The target was BolA protein from Alphaproteobacteria.

Target sequence: MTQQTQGPVATEIEARLRAALTPERIAVIDDSEKHRGHAGHDGSGESHFTVEIVSARFAGQSRVARQRMVNAALADLLREKVHALAIRARAPEEEAA

Starting minibinder sequence: MKKKRIRKVFIGRNGDDKYVSLEQILKDAKELEEDYIEMIKRIFGGSDIEVRLKSLEISEDLREFTLTFDFEKEEQ

Folding the sequences together gives this model.
Amino acid sequence: MTQQTQGPVATEIEARLRAALTPERIAVIDDSEKHRGHAGHDGSGESHFTVEIVSARFAGQSRVARQRMVNAALADLLREKVHALAIRARAPEEEAA
Amino acid sequence: MKKKRIRKVFIGRNGDDKYVSLEQILKDAKELEEDYIEMIKRIFGGSDIEVRLKSLEISEDLREFTLTFDFEKEEQ
Repeated sequence: MTQQTQGPVATEIEARLRAALTPERIAVIDDSEKHRGHAGHDGSGESHFTVEIVSARFAGQSRVARQRMVNAALADLLREKVHALAIRARAPEEEAA
Repeated sequence: MKKKRIRKVFIGRNGDDKYVSLEQILKDAKELEEDYIEMIKRIFGGSDIEVRLKSLEISEDLREFTLTFDFEKEEQ
């Protein structure tokens, strides 16, 4: 099944995370339609994202530490373009399970 | 006076797995709350702004929690 075309905010999220965390796998999912109950915060249709990211840099890191690393990479986008962020961060050994 | 109200929503997950307990979710949420408040202050204007945790929501399947923060920033 063909995936939806990635918008410009999702593309920038991916680019920043690739630069900061060198992921082995990354997917940026625009969840704005699934979260339409969040009234008043979606002006453009790209404001709610789930990030699935697999990076060796997450090995040995707590869930909190992983979320910190992602948030640091995306800080500028969190300022204006990203309203809601869900992060699924895994080390490579966790994905094989 | 022109103030811009801003809401940010952060969702924490245990990968694809359930958290082992409500207690573990609350521990992670508390730790992240402090981090998010500090990050929001850095992003939006240093330590001048007051950031409030508006809500903590925990999914019924214990896979995620959602932190919602409200704050105001003067816009000049």

All structures and effects on binding described here were computed, and none was measured in an experiment.

The first design changed Val9 to Met in the binder's first strand, and following this mutation, predicted binding was essentially unaltered. Both residues made backbone hydrogen bonds with the target's His83 and Leu85 and rested against its Ala84. Pairing between backbones can accommodate different side chains, which probably explained the tolerance. The starting design remained the running best.

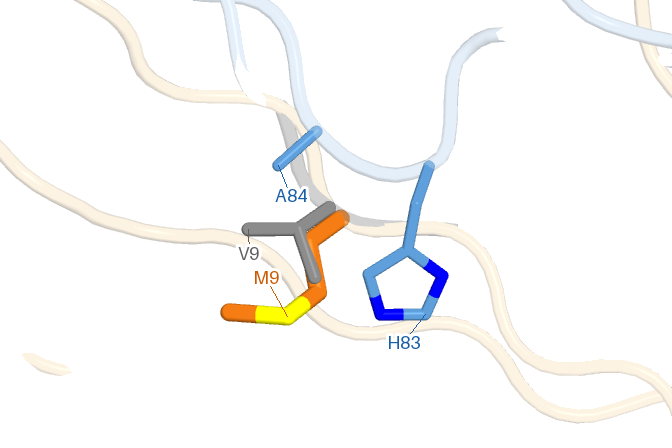
Binder Val9 to Met beside target His83 and Ala84, with the old side chain in gray, the new one in orange and the target's residues in blue. The close-ups each come from a single predicted structure, whose polar contacts are dashed; some don't hold up in repeat predictions, and the text doesn't count them.

The binder with Tyr36 to Leu, in its first helix, was a predicted hit comparable to the running best. Tyrosine had hydrogen-bonded to the target's Gln67 and Asn71, whereas leucine, which has no polar side-chain group, only grazed Asn71. Those bonds seemed dispensable in this setting, but the mutation was not kept.

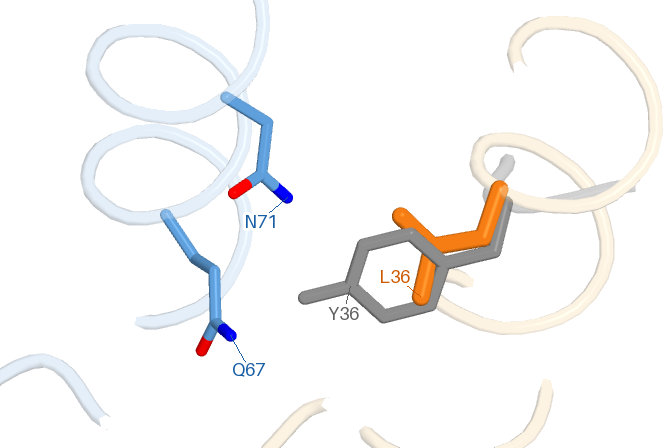
Binder Tyr36 to Leu, with target Gln67 and Asn71.

Asp35 to Gly, when placed in the same helix of the running best, left modeled binding about where it was. The salt bridge to the target's Arg68 disappeared, as did the bond from binder Tyr36 to target Gln67. The binder's Glu31 gained a backbone hydrogen bond to Arg68, which may have compensated. Asp35 stayed.

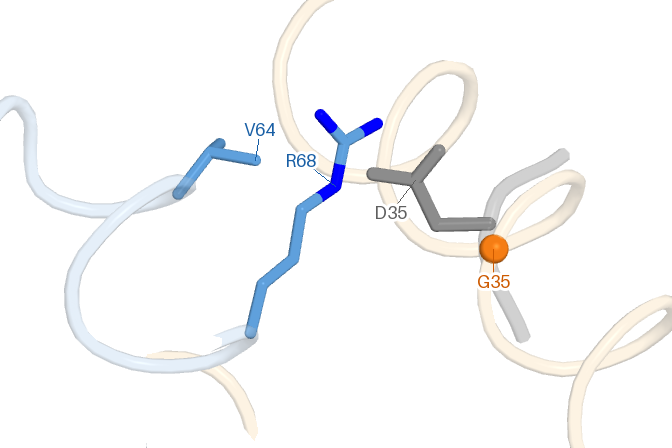
Binder Asp35 to Gly, with target Val64 and Arg68.

The binder bearing Lys8 to Arg, in the first strand, outperformed the running best in the predictions. Lysine had hydrogen-bonded to the target's backbone at Leu78 and Val82. Arginine kept those bonds, added one to the backbone of target Arg79 and lay against His83. Its broad, flat guanidinium group can donate hydrogen bonds in several directions, which likely suited this cluster of backbone oxygens. Arg8 was carried forward.

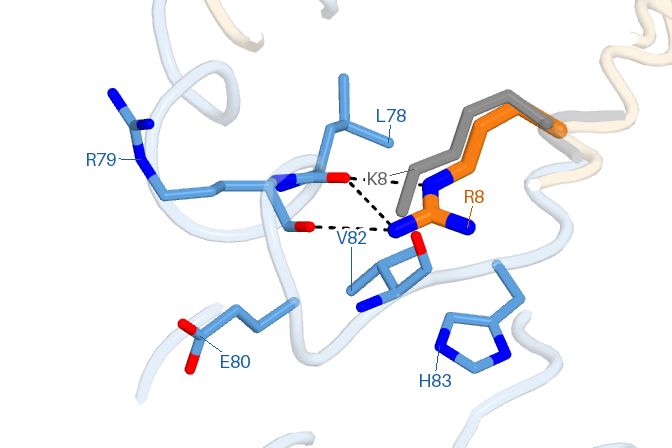
Binder Lys8 to Arg, with target Leu78, Arg79, Val82 and His83.

Once Phe10 was mutated to Gln in that strand, the binder was expected to grip the target more loosely than the running best did. The ring had leaned on the target's Leu78, while glutamine only brushed its Gln67 and Leu85. The binder shifted, its Arg8 lost the newly gained contacts, and its Val9 unpaired from target His83. The ring apparently helped to seat the strand, and it was retained.

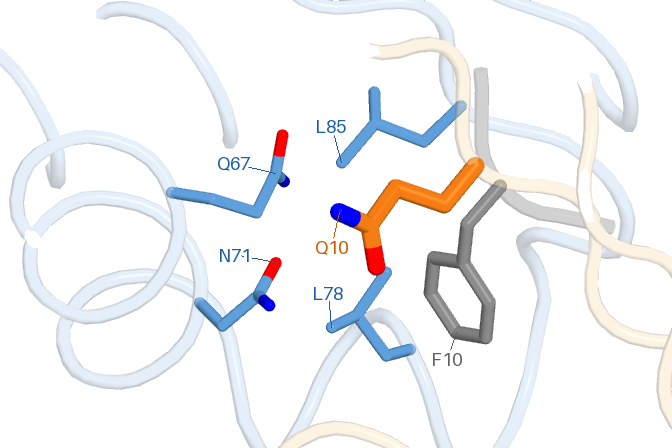
Binder Phe10 to Gln, with target Gln67, Leu78 and Leu85.

Following Tyr36 to Asn in the binder's helix, predicted binding was sharply reduced. The binder could no longer be placed reliably on the target. Asparagine might have been too short to replace tyrosine against target Gln67 and Asn71, but leucine had given up those hydrogen bonds harmlessly, so their loss alone was no explanation. The mutation was dropped.

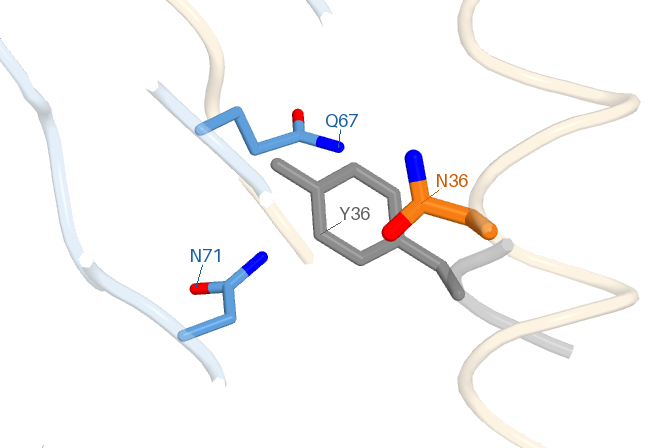
Binder Tyr36 to Asn, with target Gln67 and Asn71.

The binder with Lys3 to Leu, Asn14 to Val and Ile43 to Leu was computed to be on a par with the running best. Position 3, in a loop, made no lasting contact either way. In the strand, Val14 stayed against the target's Arg63 without asparagine's hydrogen bond. In the helix, Leu43 reproduced isoleucine's contacts with target Ala75, Leu78 and Arg79. Little had changed at the interface, and this design was set aside.

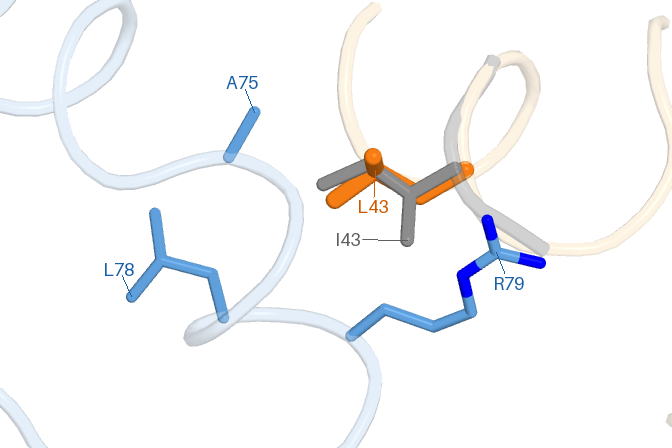
Binder Ile43 to Leu, with target Ala75, Leu78 and Arg79.

Arg13 to Lys, Gly15 to Ile and Ile43 to Leu, when placed in the running best, shifted predicted binding favorably. Previously, the binder's Arg13 had sat near the like-charged target Arg88, and its Gly15 had hardly reached the target. Now the strand slid along by two residues. Binder Ile11 took over from Val9 in pairing with target His83 and Leu85, Lys13 paired with target Leu85 and Ile87, and Ile15 paired with Ile87 while resting on Arg88. Leu43 kept its contact with target Ala75.

Isoleucine favors a strand far more than glycine does, and the slide may also have eased charge repulsion, though no single mutation could be credited. All three were carried forward.

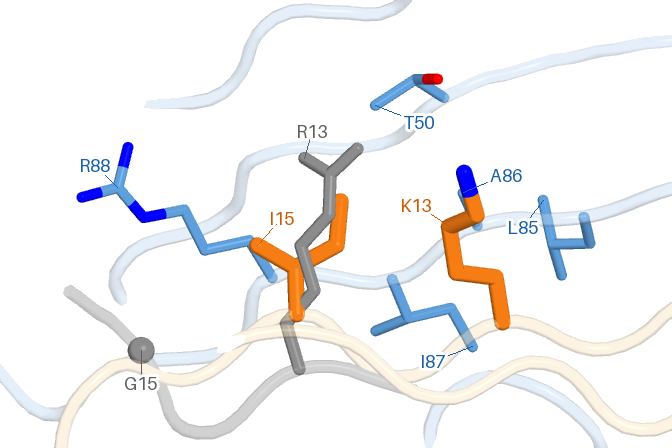
Binder Arg13 to Lys and Gly15 to Ile, with the old binder laid onto the new pose beside target Leu85, Ala86, Ile87 and Arg88.

The binder bearing Leu32 to Ala, in the helix, outperformed the running best by a wide predicted margin. Leucine had pressed against the target's Val64 and Gln67, which alanine only skimmed. Elsewhere, binder Glu31 gained a salt bridge with target Arg68, and binder Asp17 a backbone hydrogen bond to target Arg63. Removing bulk plausibly let the two helices settle together more comfortably. This design became the running best.

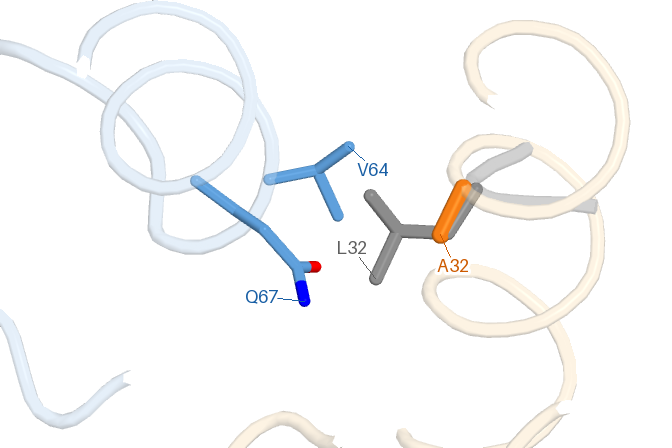
Binder Leu32 to Ala, with target Val64 and Gln67.

Once Phe10 was mutated to Gln in this repositioned strand, the modeled grip was far looser than that of the running best. Phenylalanine had lain against the target's Leu78 and His83, but glutamine made only glancing contact with His83 and Ala84. Hydrogen bonds from binder Asp17 to target Arg63 and from binder Tyr36 to target Gln67 also vanished. Glutamine seemed to offer nothing here in exchange for the lost packing, and Phe10 stayed.

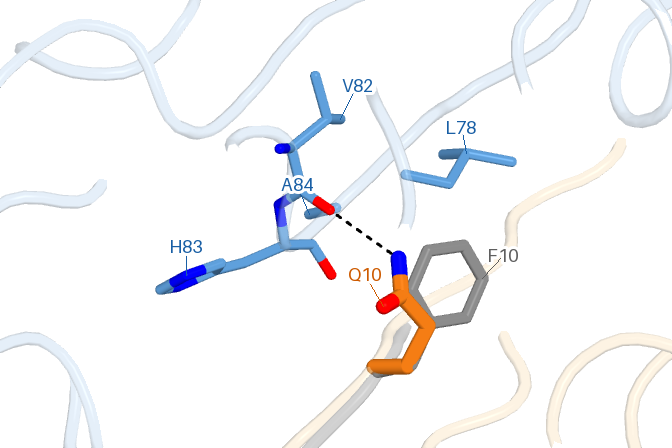
Binder Phe10 to Gln, with target Leu78, His83 and Ala84.

Following Asn14 to Val, Tyr19 to Pro and Tyr36 to Asn, predicted binding was about the same. Val14 settled against the target's Arg63 and Gln67, which asparagine had scarcely touched. In the binder's loop, Pro19 gave up tyrosine's contact with Arg63, Val20 picked one up, and Asp17 traded its bond to Arg63 for a salt bridge with target Arg88. Asn36 kept a hydrogen bond to target Asn71 but lost Gln67. Gains may have offset losses, and the running best was unchanged.

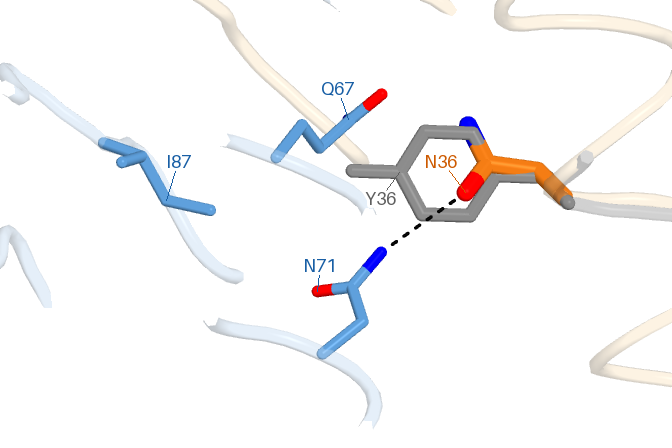
Binder Tyr36 to Asn, with target Gln67, Asn71 and Ile87.

The binder with Arg5 to Lys, Phe10 to Gln and Asn14 to Val, all in the first strand, was a stronger predicted hit than the running best. Position 5 had no stable contact before or after. Gln10 lost the ring's contact with target Leu78, but this time it hydrogen-bonded to the target's backbone at Val82 and His83. Val14 again lay against target Arg63 and Gln67, and binder Asp17 again bridged to target Arg88, although binder Tyr36 lost its bond to Gln67.

Glutamine alone had fared much worse in this same background, so one or both companions made the difference. Val14 was the likelier candidate because it touched the target, but it was never tested alone. All three mutations were kept.

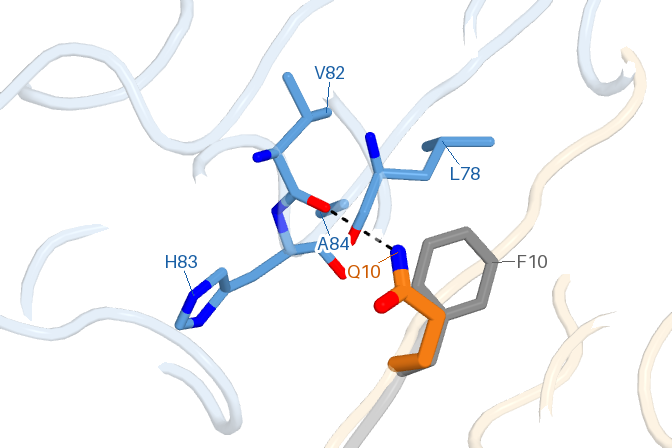
Binder Phe10 to Gln, with target Leu78, Val82, His83 and Ala84.

Ala32 to Lys, when placed in the helix of the running best, shifted predicted binding very unfavorably. Alanine had been nestled against the target's Val64, and with lysine no dependable bound arrangement emerged. A long, positive side chain probably crowded this spot and may have been repelled by target Arg63 and Arg68. Crowding would also fit the earlier gain on removing leucine. Ala32 stayed.

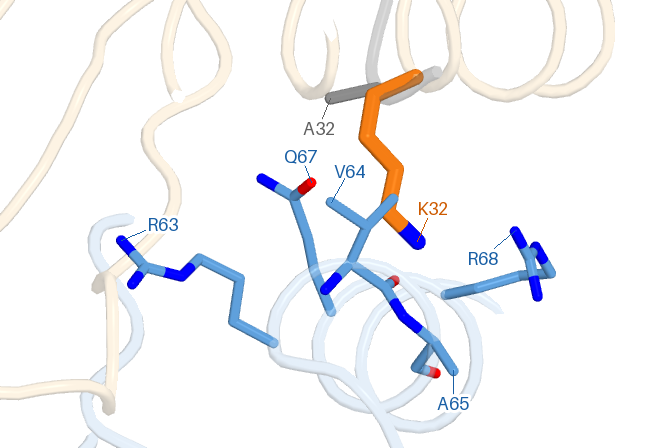
Binder Ala32 to Lys, with the variant laid onto the earlier design's pose beside target Arg63, Val64, Gln67 and Arg68.

The binder bearing Ile15 to Gln, Ala32 to Phe and Tyr36 to Leu greatly underperformed the running best in the predictions. The original residues had contacted the target at Ile87 and Arg88, at Val64, and at Gln67 and Asn71, respectively. The new complex was too uncertain to interpret. A bulky ring at position 32 was a reasonable suspect, but the effects could not be separated, and the design was discarded.

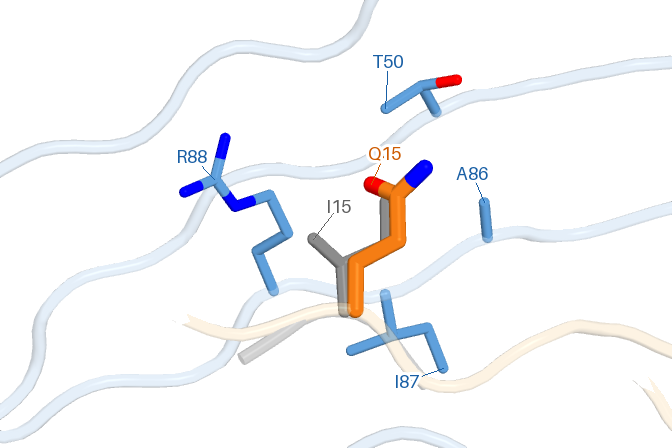
Binder Ile15 to Gln, with target Thr50, Ala86, Ile87 and Arg88.

Once Lys13 to Arg, Ile15 to Leu and Asp35 to Ala were made, the binder was expected to hold the target far more loosely than the running best did. Lys13 and Ile15 had paired with the target's strand, and Asp35 had formed a salt bridge with its Arg68. No trustworthy placement showed what replaced these contacts. Losing Asp35 had been tolerated earlier, which hinted at the strand mutations, though that was in a different background. None was kept.

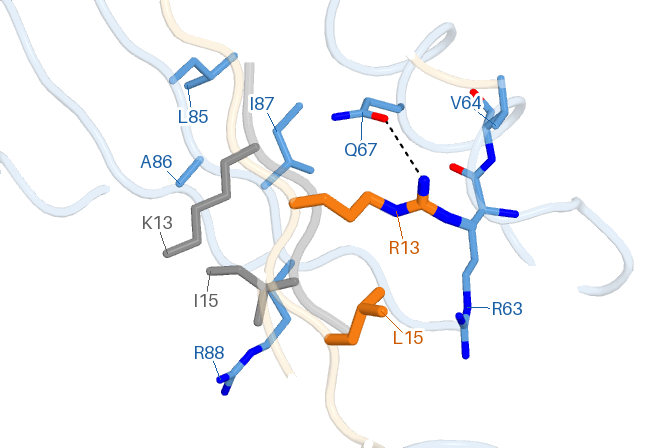
Binder Lys13 to Arg and Ile15 to Leu, with target Leu85, Ala86, Ile87 and Arg88.

Following Tyr36 to Leu on its own, modeled binding was greatly reduced. Tyrosine had rested on the target's Gln67 and hydrogen-bonded to Asn71, and leucine hardly reached either. Binder Gln10 gained contacts with target Ala84 and Leu85, but binder Arg8 lost its bonds to the target's backbone. A mutation that was neutral in the starting design was now costly, perhaps because the remodeled interface relied on tyrosine to position it. Tyr36 stayed.

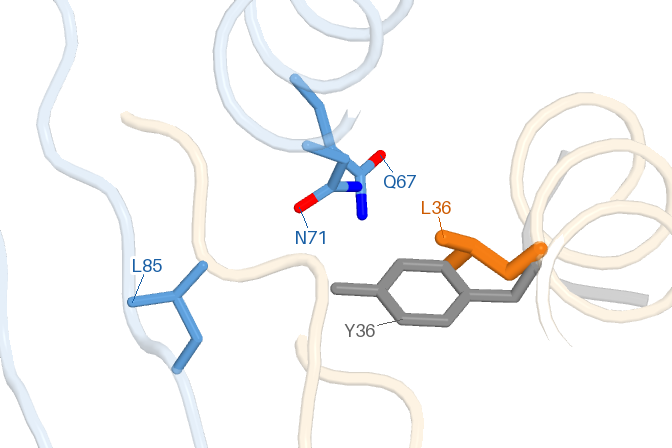
Binder Tyr36 to Leu, with target Gln67, Asn71 and Leu85.

The binder with Arg8 to Trp, in the strand, was a weaker predicted hit than the running best. Tryptophan still lay against the target's His83 but made none of arginine's hydrogen bonds to the backbone of Leu78, Arg79 and Val82. A flat surface alone was apparently insufficient there, and Arg8 was retained.

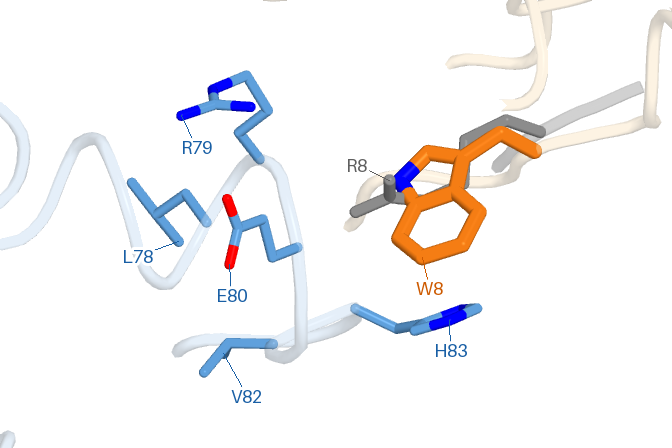
Binder Arg8 to Trp, with target Leu78, Arg79, Val82 and His83.

The best design overall therefore combined Arg5 to Lys, Lys8 to Arg, Phe10 to Gln, Arg13 to Lys, Asn14 to Val, Gly15 to Ile, Leu32 to Ala and Ile43 to Leu. It was predicted to bind far better than the starting design, and its interface was modeled with confidence.

Final sequence: MKKKKIRRVQIGKVIDDKYVSLEQILKDAKEAEEDYIEMIKRLFGGSDIEVRLKSLEISEDLREFTLTFDFEKEEQ

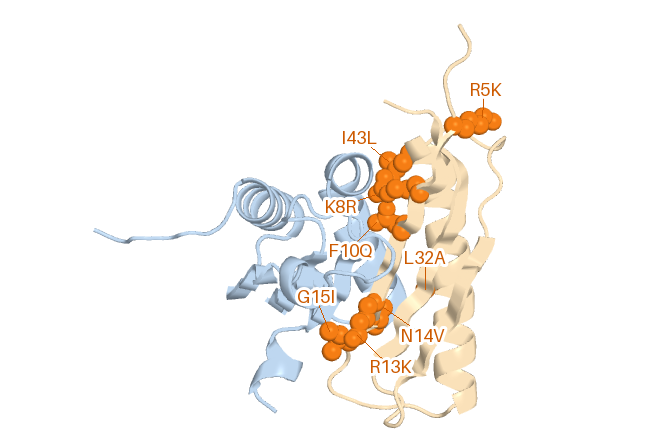
The whole final complex, with the target in pale blue, the binder in pale orange and the side chains that differ from the start as orange spheres.

So what did this target want from a binder? The predictions favored a strand whose backbone at positions 11, 13 and 15 paired with the target's His83, Leu85 and Ile87, with Lys13 and Ile15 kept together. They favored arginine at binder position 8, donating hydrogen bonds to the target's backbone. Position 10 needed either a ring for packing or a glutamine able to hydrogen-bond, and glutamine succeeded only alongside Lys5 and Val14.

On the binder's helix, the predictions favored a small residue at position 32, facing target Val64, and tyrosine at 36, against target Gln67 and Asn71. The binder's hydrophobic Met39, Leu43 and Phe44 covered the target's surface from Asn71 to Arg79. Its acidic residues at 16, 17, 28, 31 and 35 met the target's Arg63, Arg68, Arg88 and Arg90, although none was shown to be essential. The changes to avoid were bulk or positive charge at 32, loss of hydrogen bonding at 8, and replacement of Phe10 or Tyr36 in isolation, since the predicted effect at those two positions depended on the rest of the binder.